Substitutions in a nanobody modelled against a thioesterase superfamily protein

Target, a thioesterase superfamily protein from Gammaproteobacteria: MAMTENTTDDEFVCAMSVRDYECDMQGVVNNSVYQNYLEHARHEYLKTRGLDFATLTREGIIVVVVRAEIDYLQPLKSGDSIFVTAKPVLEKRIRLVFNQSIRHSATGREHVRARIVTTAVSERGRPYFPESLNVLL

Starting nanobody, numbered sequentially: QVQLQESGGGLVQAGGSLRLSCAASGTIYNIYLMGWYRQAPGKEREFVATIDSDGNPNYADSVKGRFTISRDNAKNTVYLQMNSLKPEDTAVYYCAVVILDDHYRFYWGQGTQVTVSS

All structures and binding effects described here were predicted from computer models, not measured.

Trial 1 combined T50M in CDR2 with F106Y in CDR3 and ranked far worse than the starting design. Binder T50 had rested against target T107 and hydrogen-bonded to its backbone, a bond that a methionine side chain cannot reproduce. Binder F106 had paired its backbone with target E11 and laid its ring on V13, F83, T85 and R103. The variant had no reliable pose, so neither substitution could be singled out, and the starting sequence remained the working design.

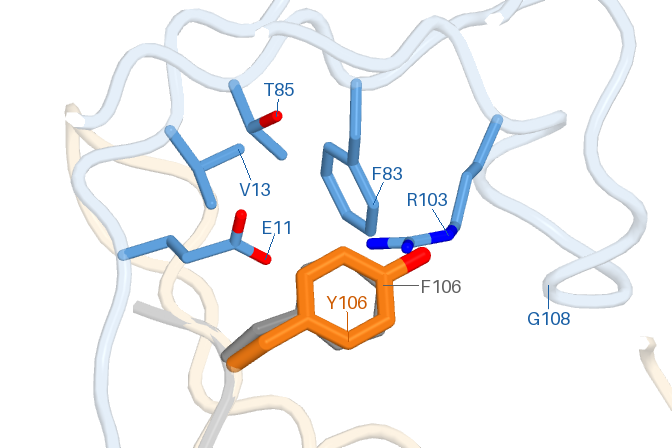
F106Y overlaid on the earlier pose near target E11, V13, F83 and R103, with the old side chain gray, the new one orange and target residues blue. Only one of the repeated predictions is pictured each time, with dashes for its possible hydrogen bonds; only those that persist from model to model count as bonds in the text.

In trial 2, T50H with the CDR3 substitution Y107R was strongly disfavored by the calculation. Histidine can form hydrogen bonds, but its ring may have been too bulky for the place of threonine beside the target loop. Binder Y107 had lain against target T8 and D10. Although arginine might have paired with that aspartate, no convincing complex emerged, and both substitutions were dropped.

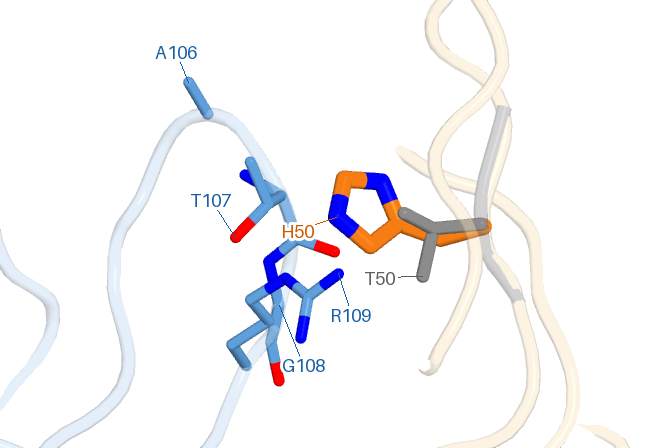
T50H overlaid on the earlier pose beside target A106, T107, G108 and R109.

Trial 3 paired L33D in CDR1 with Y107V; it ranked far worse and was discarded. Binder L33 had only grazed the target loop from S105 to G108. Aspartate could have placed an unpartnered charge there, while valine offered much less surface than tyrosine to target T8 and D10. Without a dependable pose, both explanations remained inferences.

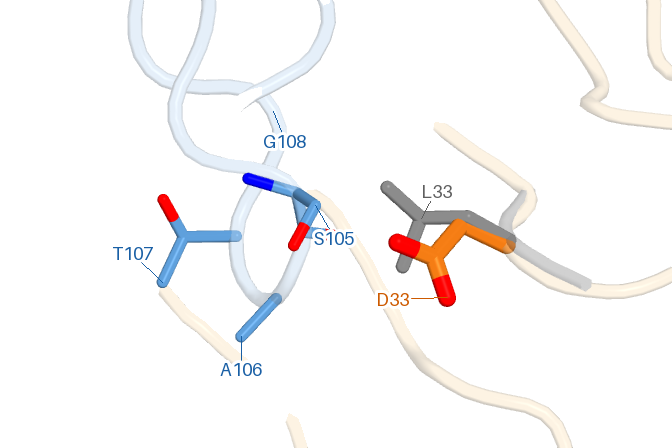
L33D overlaid on the earlier pose beside the target loop from S105 to G108.

Trial 4 introduced N30S and Y32H, both in CDR1, and ranked better. Binder position 30 had no stable contact before or after. Y32 had touched target F83 and S105 and hydrogen-bonded to the S105 backbone, whereas H32 kept only the F83 contact. Elsewhere, binder L33 settled against target A106 and T107, and binder Y37 gained a hydrogen bond to target R103, although binder Y104 lost its backbone bond with target V13. The smaller ring may have let CDR1 sit closer to the loop, but its effect was not isolated. This variant became the working design.

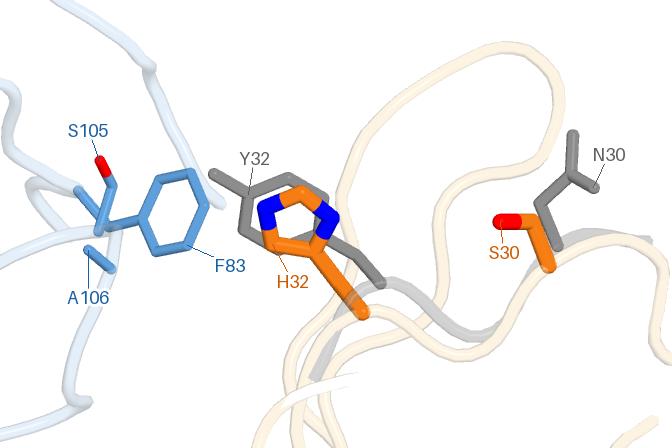
Y32H and N30S, shown with target F83, S105 and A106.

The calculation strongly disfavored trial 5, L33N with Y104K in CDR3. Binder L33 had by now been resting on target A106 and T107, and binder Y104 had covered V13, A15 and F83, a nonpolar patch on the target's strands. A polar amide and a charged lysine were plausibly poor replacements on these surfaces. The variant could not be placed with confidence and was not kept.

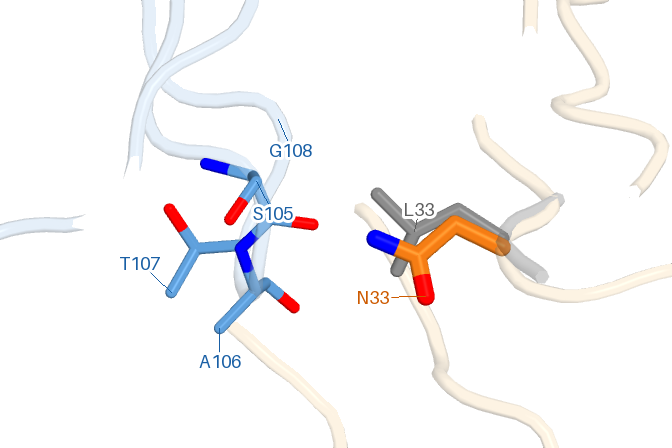
L33N overlaid on the earlier pose near target S105, A106, T107 and G108.

In trial 6, N58Y in CDR2 together with F106Y ranked far worse, leaving the working design unchanged. Binder N58 had touched target T107 and hydrogen-bonded to R109, an arrangement that a large ring might disrupt. Binder F106 had contacted target V13 and R103 alongside its backbone bond to E11. The pose was unreliable, and since F106Y again came with a CDR2 substitution, its own effect remained unknown.

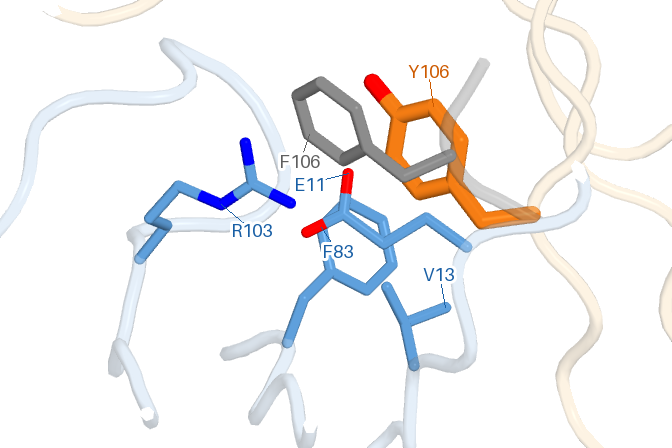
F106Y, shown with target E11, V13, F83 and R103.

Trial 7 made two CDR3 substitutions, Y104H and Y107N, and ranked far worse. The binder's tyrosines had covered target V13, A15 and F83 from position 104, and T8 and D10 from position 107. Both replacements were smaller and more polar, which probably reduced the packing along the target's strands. No credible pose was obtained, and the tyrosines were retained.

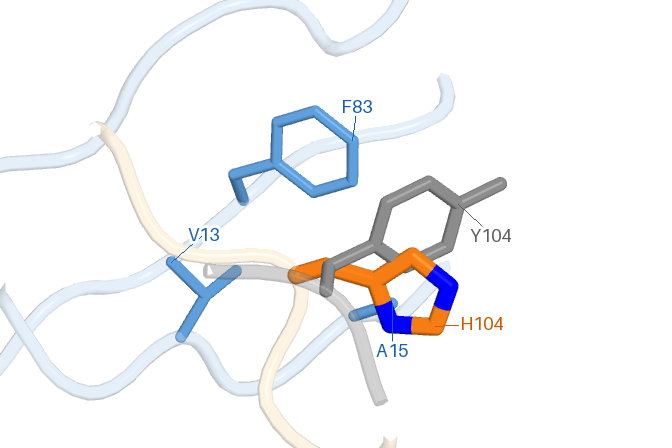
Y104H overlaid on the earlier pose at target V13, A15 and F83.

Trial 8, Y29G in CDR1 with L100Y in CDR3, was favored by the calculation. Neither binder position made lasting contact with the target before or after, and the only change noted was the loss of a hydrogen bond between binder W108 and target E11. The contacts therefore did not explain the gain, although an effect on loop shape was possible. Both substitutions entered the working design.

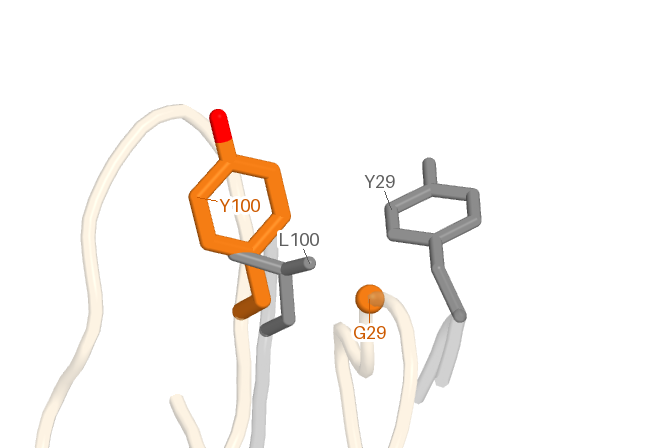
Y29G and L100Y, with no target residue near enough to be drawn.

With T50V and Y107W, trial 9 ranked far worse. Valine, nearly the same shape as threonine, still touched target T107 but lacked the hydroxyl to bond to its backbone. Binder W107 kept the contact with target D10 and lost that with T8. Binder L4 also lost a backbone hydrogen bond to target T8, and binder L33 left target A106. Regained hydrogen bonds from binder Y104 and W108 to target V13 and E11, respectively, evidently did not compensate. The result suggested a role for the threonine hydroxyl, though tryptophan could equally have been responsible, and neither substitution was kept.

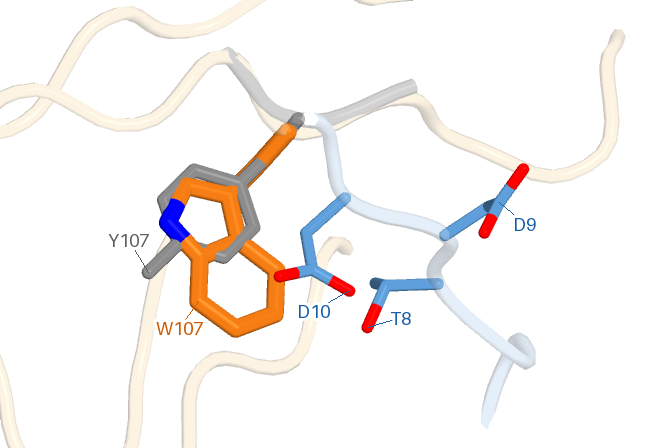
Y107W, shown with target T8, D9 and D10.

Trial 10 applied Y104H and Y107N to the updated working design, and the pair again ranked far worse and was rejected. The tyrosines had held the same target contacts as in trial 7, and replacing them again left no trustworthy pose. The intervening substitutions at binder positions 29 and 100 had apparently not made the two rings jointly dispensable.

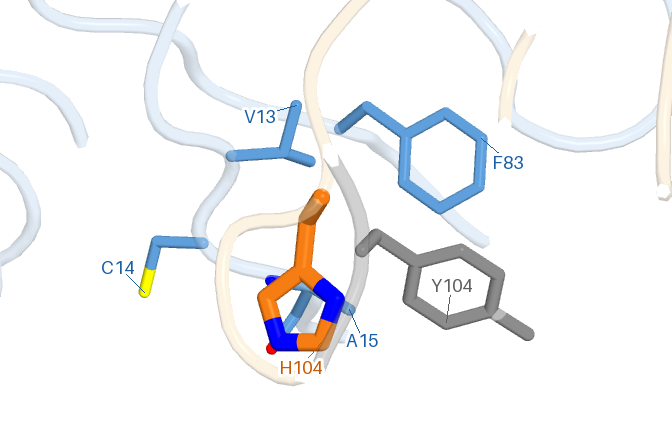
Y104H overlaid on the earlier pose beside target V13, C14, A15 and F83.

In trial 11, L33T with F106H was strongly disfavored. Binder L33 had leaned on target A106, while binder F106 had lain against target R103 and paired its backbone with E11. Histidine could in principle keep that backbone bond, but both substitutions reduced nonpolar surface, a possible reason why the placement became uncertain. The working design stayed as it was.

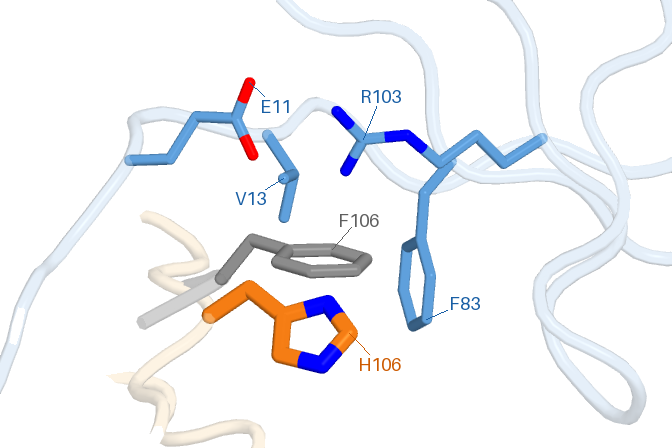
F106H, shown with target E11, V13, F83 and R103.

Trial 12 placed T50K and Y59V in CDR2 and ranked far worse. Lysine put a long, charged side chain where binder T50 had bonded to target T107, not far from the positive R109. Binder Y59 had bonded to target R109 through its backbone, which valine could also do, so T50K seemed the likelier cause. No well-defined pose was available to support this, and both were abandoned.

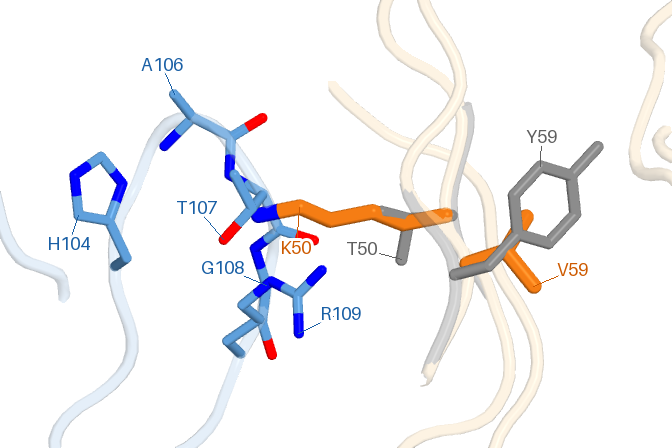
T50K and Y59V overlaid on the earlier pose near target H104 and A106 to R109.

L33F with Y104R, in trial 13, also ranked far worse and was set aside. Phenylalanine kept binder position 33 nonpolar but may have crowded target A106, where leucine had fitted. Arginine, like lysine earlier, replaced the binder's ring over target V13, A15 and F83 with a flexible, charged group. The variant again lacked a reliable placement.

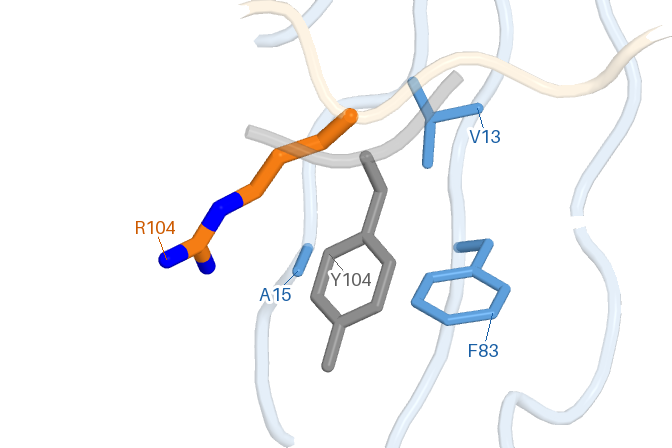
Y104R overlaid on the earlier pose at target V13, A15 and F83.

Trial 14 combined R105W and F106Y in CDR3 and ranked better. Binder R105 had formed a salt bridge with target D10; W105 gave this up and lay across D10, E11 and F12. Binder Y106 kept the backbone bond to target E11 and the contact with R103, and also reached V13 and T85. Binder H103 gained contacts with target F12 and the helical T48, and binder Y104 recovered its backbone bond with target V13, while the hydrogen bonds from binder L4 and Y37 to target T8 and R103, respectively, were lost. Broader aromatic packing probably outweighed the losses. Tyrosine was thus tolerated at position 106, suggesting that trials 1 and 6 had suffered from the accompanying substitutions or the different context. The pair was carried into the working design.

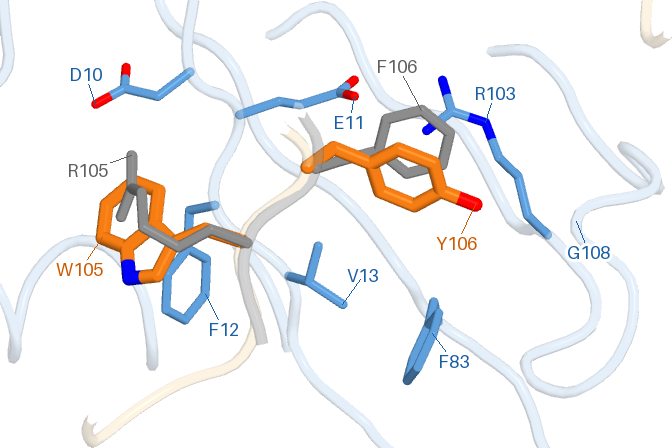
F106Y and R105W, shown with target D10, E11, F12, V13, F83 and R103.

Trial 15, H32N in CDR1 with H103Y in CDR3, ranked about the same. Binder H32 had by then both touched target F83 and hydrogen-bonded to the S105 backbone, whereas N32 only brushed these residues. Binder Y103 lay on target F12 and T48 as histidine had, and binder Y106 gained a contact with target F83. Small losses and gains may have cancelled, and the working design was left unchanged.

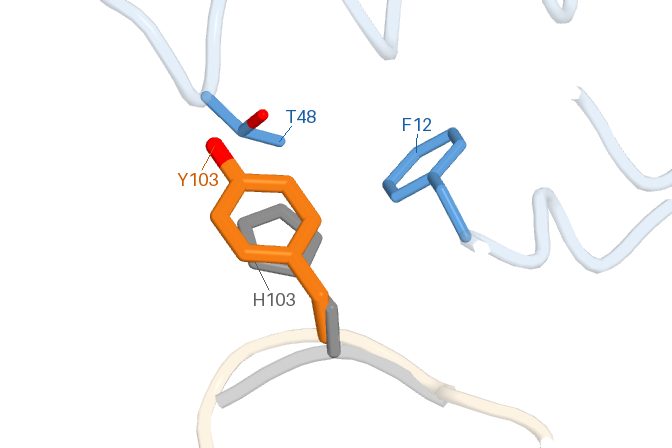
H103Y, shown with target F12 and T48.

The best design was that of trial 14, carrying Y29G, N30S, Y32H, L100Y, R105W and F106Y. It ranked far better than the start and had a confidently predicted interface.

Final nanobody: QVQLQESGGGLVQAGGSLRLSCAASGTIGSIHLMGWYRQAPGKEREFVATIDSDGNPNYADSVKGRFTISRDNAKNTVYLQMNSLKPEDTAVYYCAVVIYDDHYWYYWGQGTQVTVSS

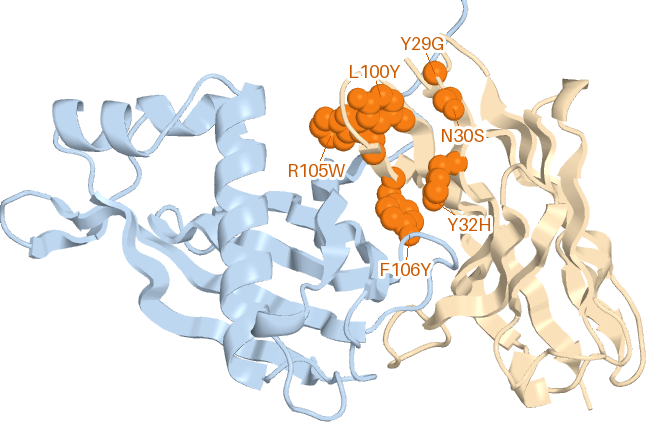
The final complex, with the target pale blue, the binder pale orange and side chains that differ from the start as orange spheres.

Overall, the predictions favored an aromatic stretch running along the target strand from D9 to V13, with the backbones of binder Y104, Y106 and W108 bonded to target V13, E11 and D9, respectively. They favored binder Y104 over the nonpolar V13, A15 and F83 patch, Y107 against D10, and W105 together with Y106 spanning D10 to V13, T85 and R103. Either histidine or tyrosine at binder position 103 could cover target F12 and T48.

At the target's S105 to R109 loop, the favored binder residues were a small, hydroxyl-bearing T50 and N58 at T107, an aliphatic L33 at A106, and H32 between F83 and S105. The binder's framework, never varied, added Y37 and F47 at this loop and a salt bridge from E44 to target R113.

The calculation disfavored every variant that replaced binder L33, T50, Y104 or Y107. Because substitutions always came in pairs, these preferences remained inferences, but they argued against charge or added polarity at positions 33 and 104, extra bulk at 33 and 50, and loss of the T50 hydroxyl or the tyrosine at 107.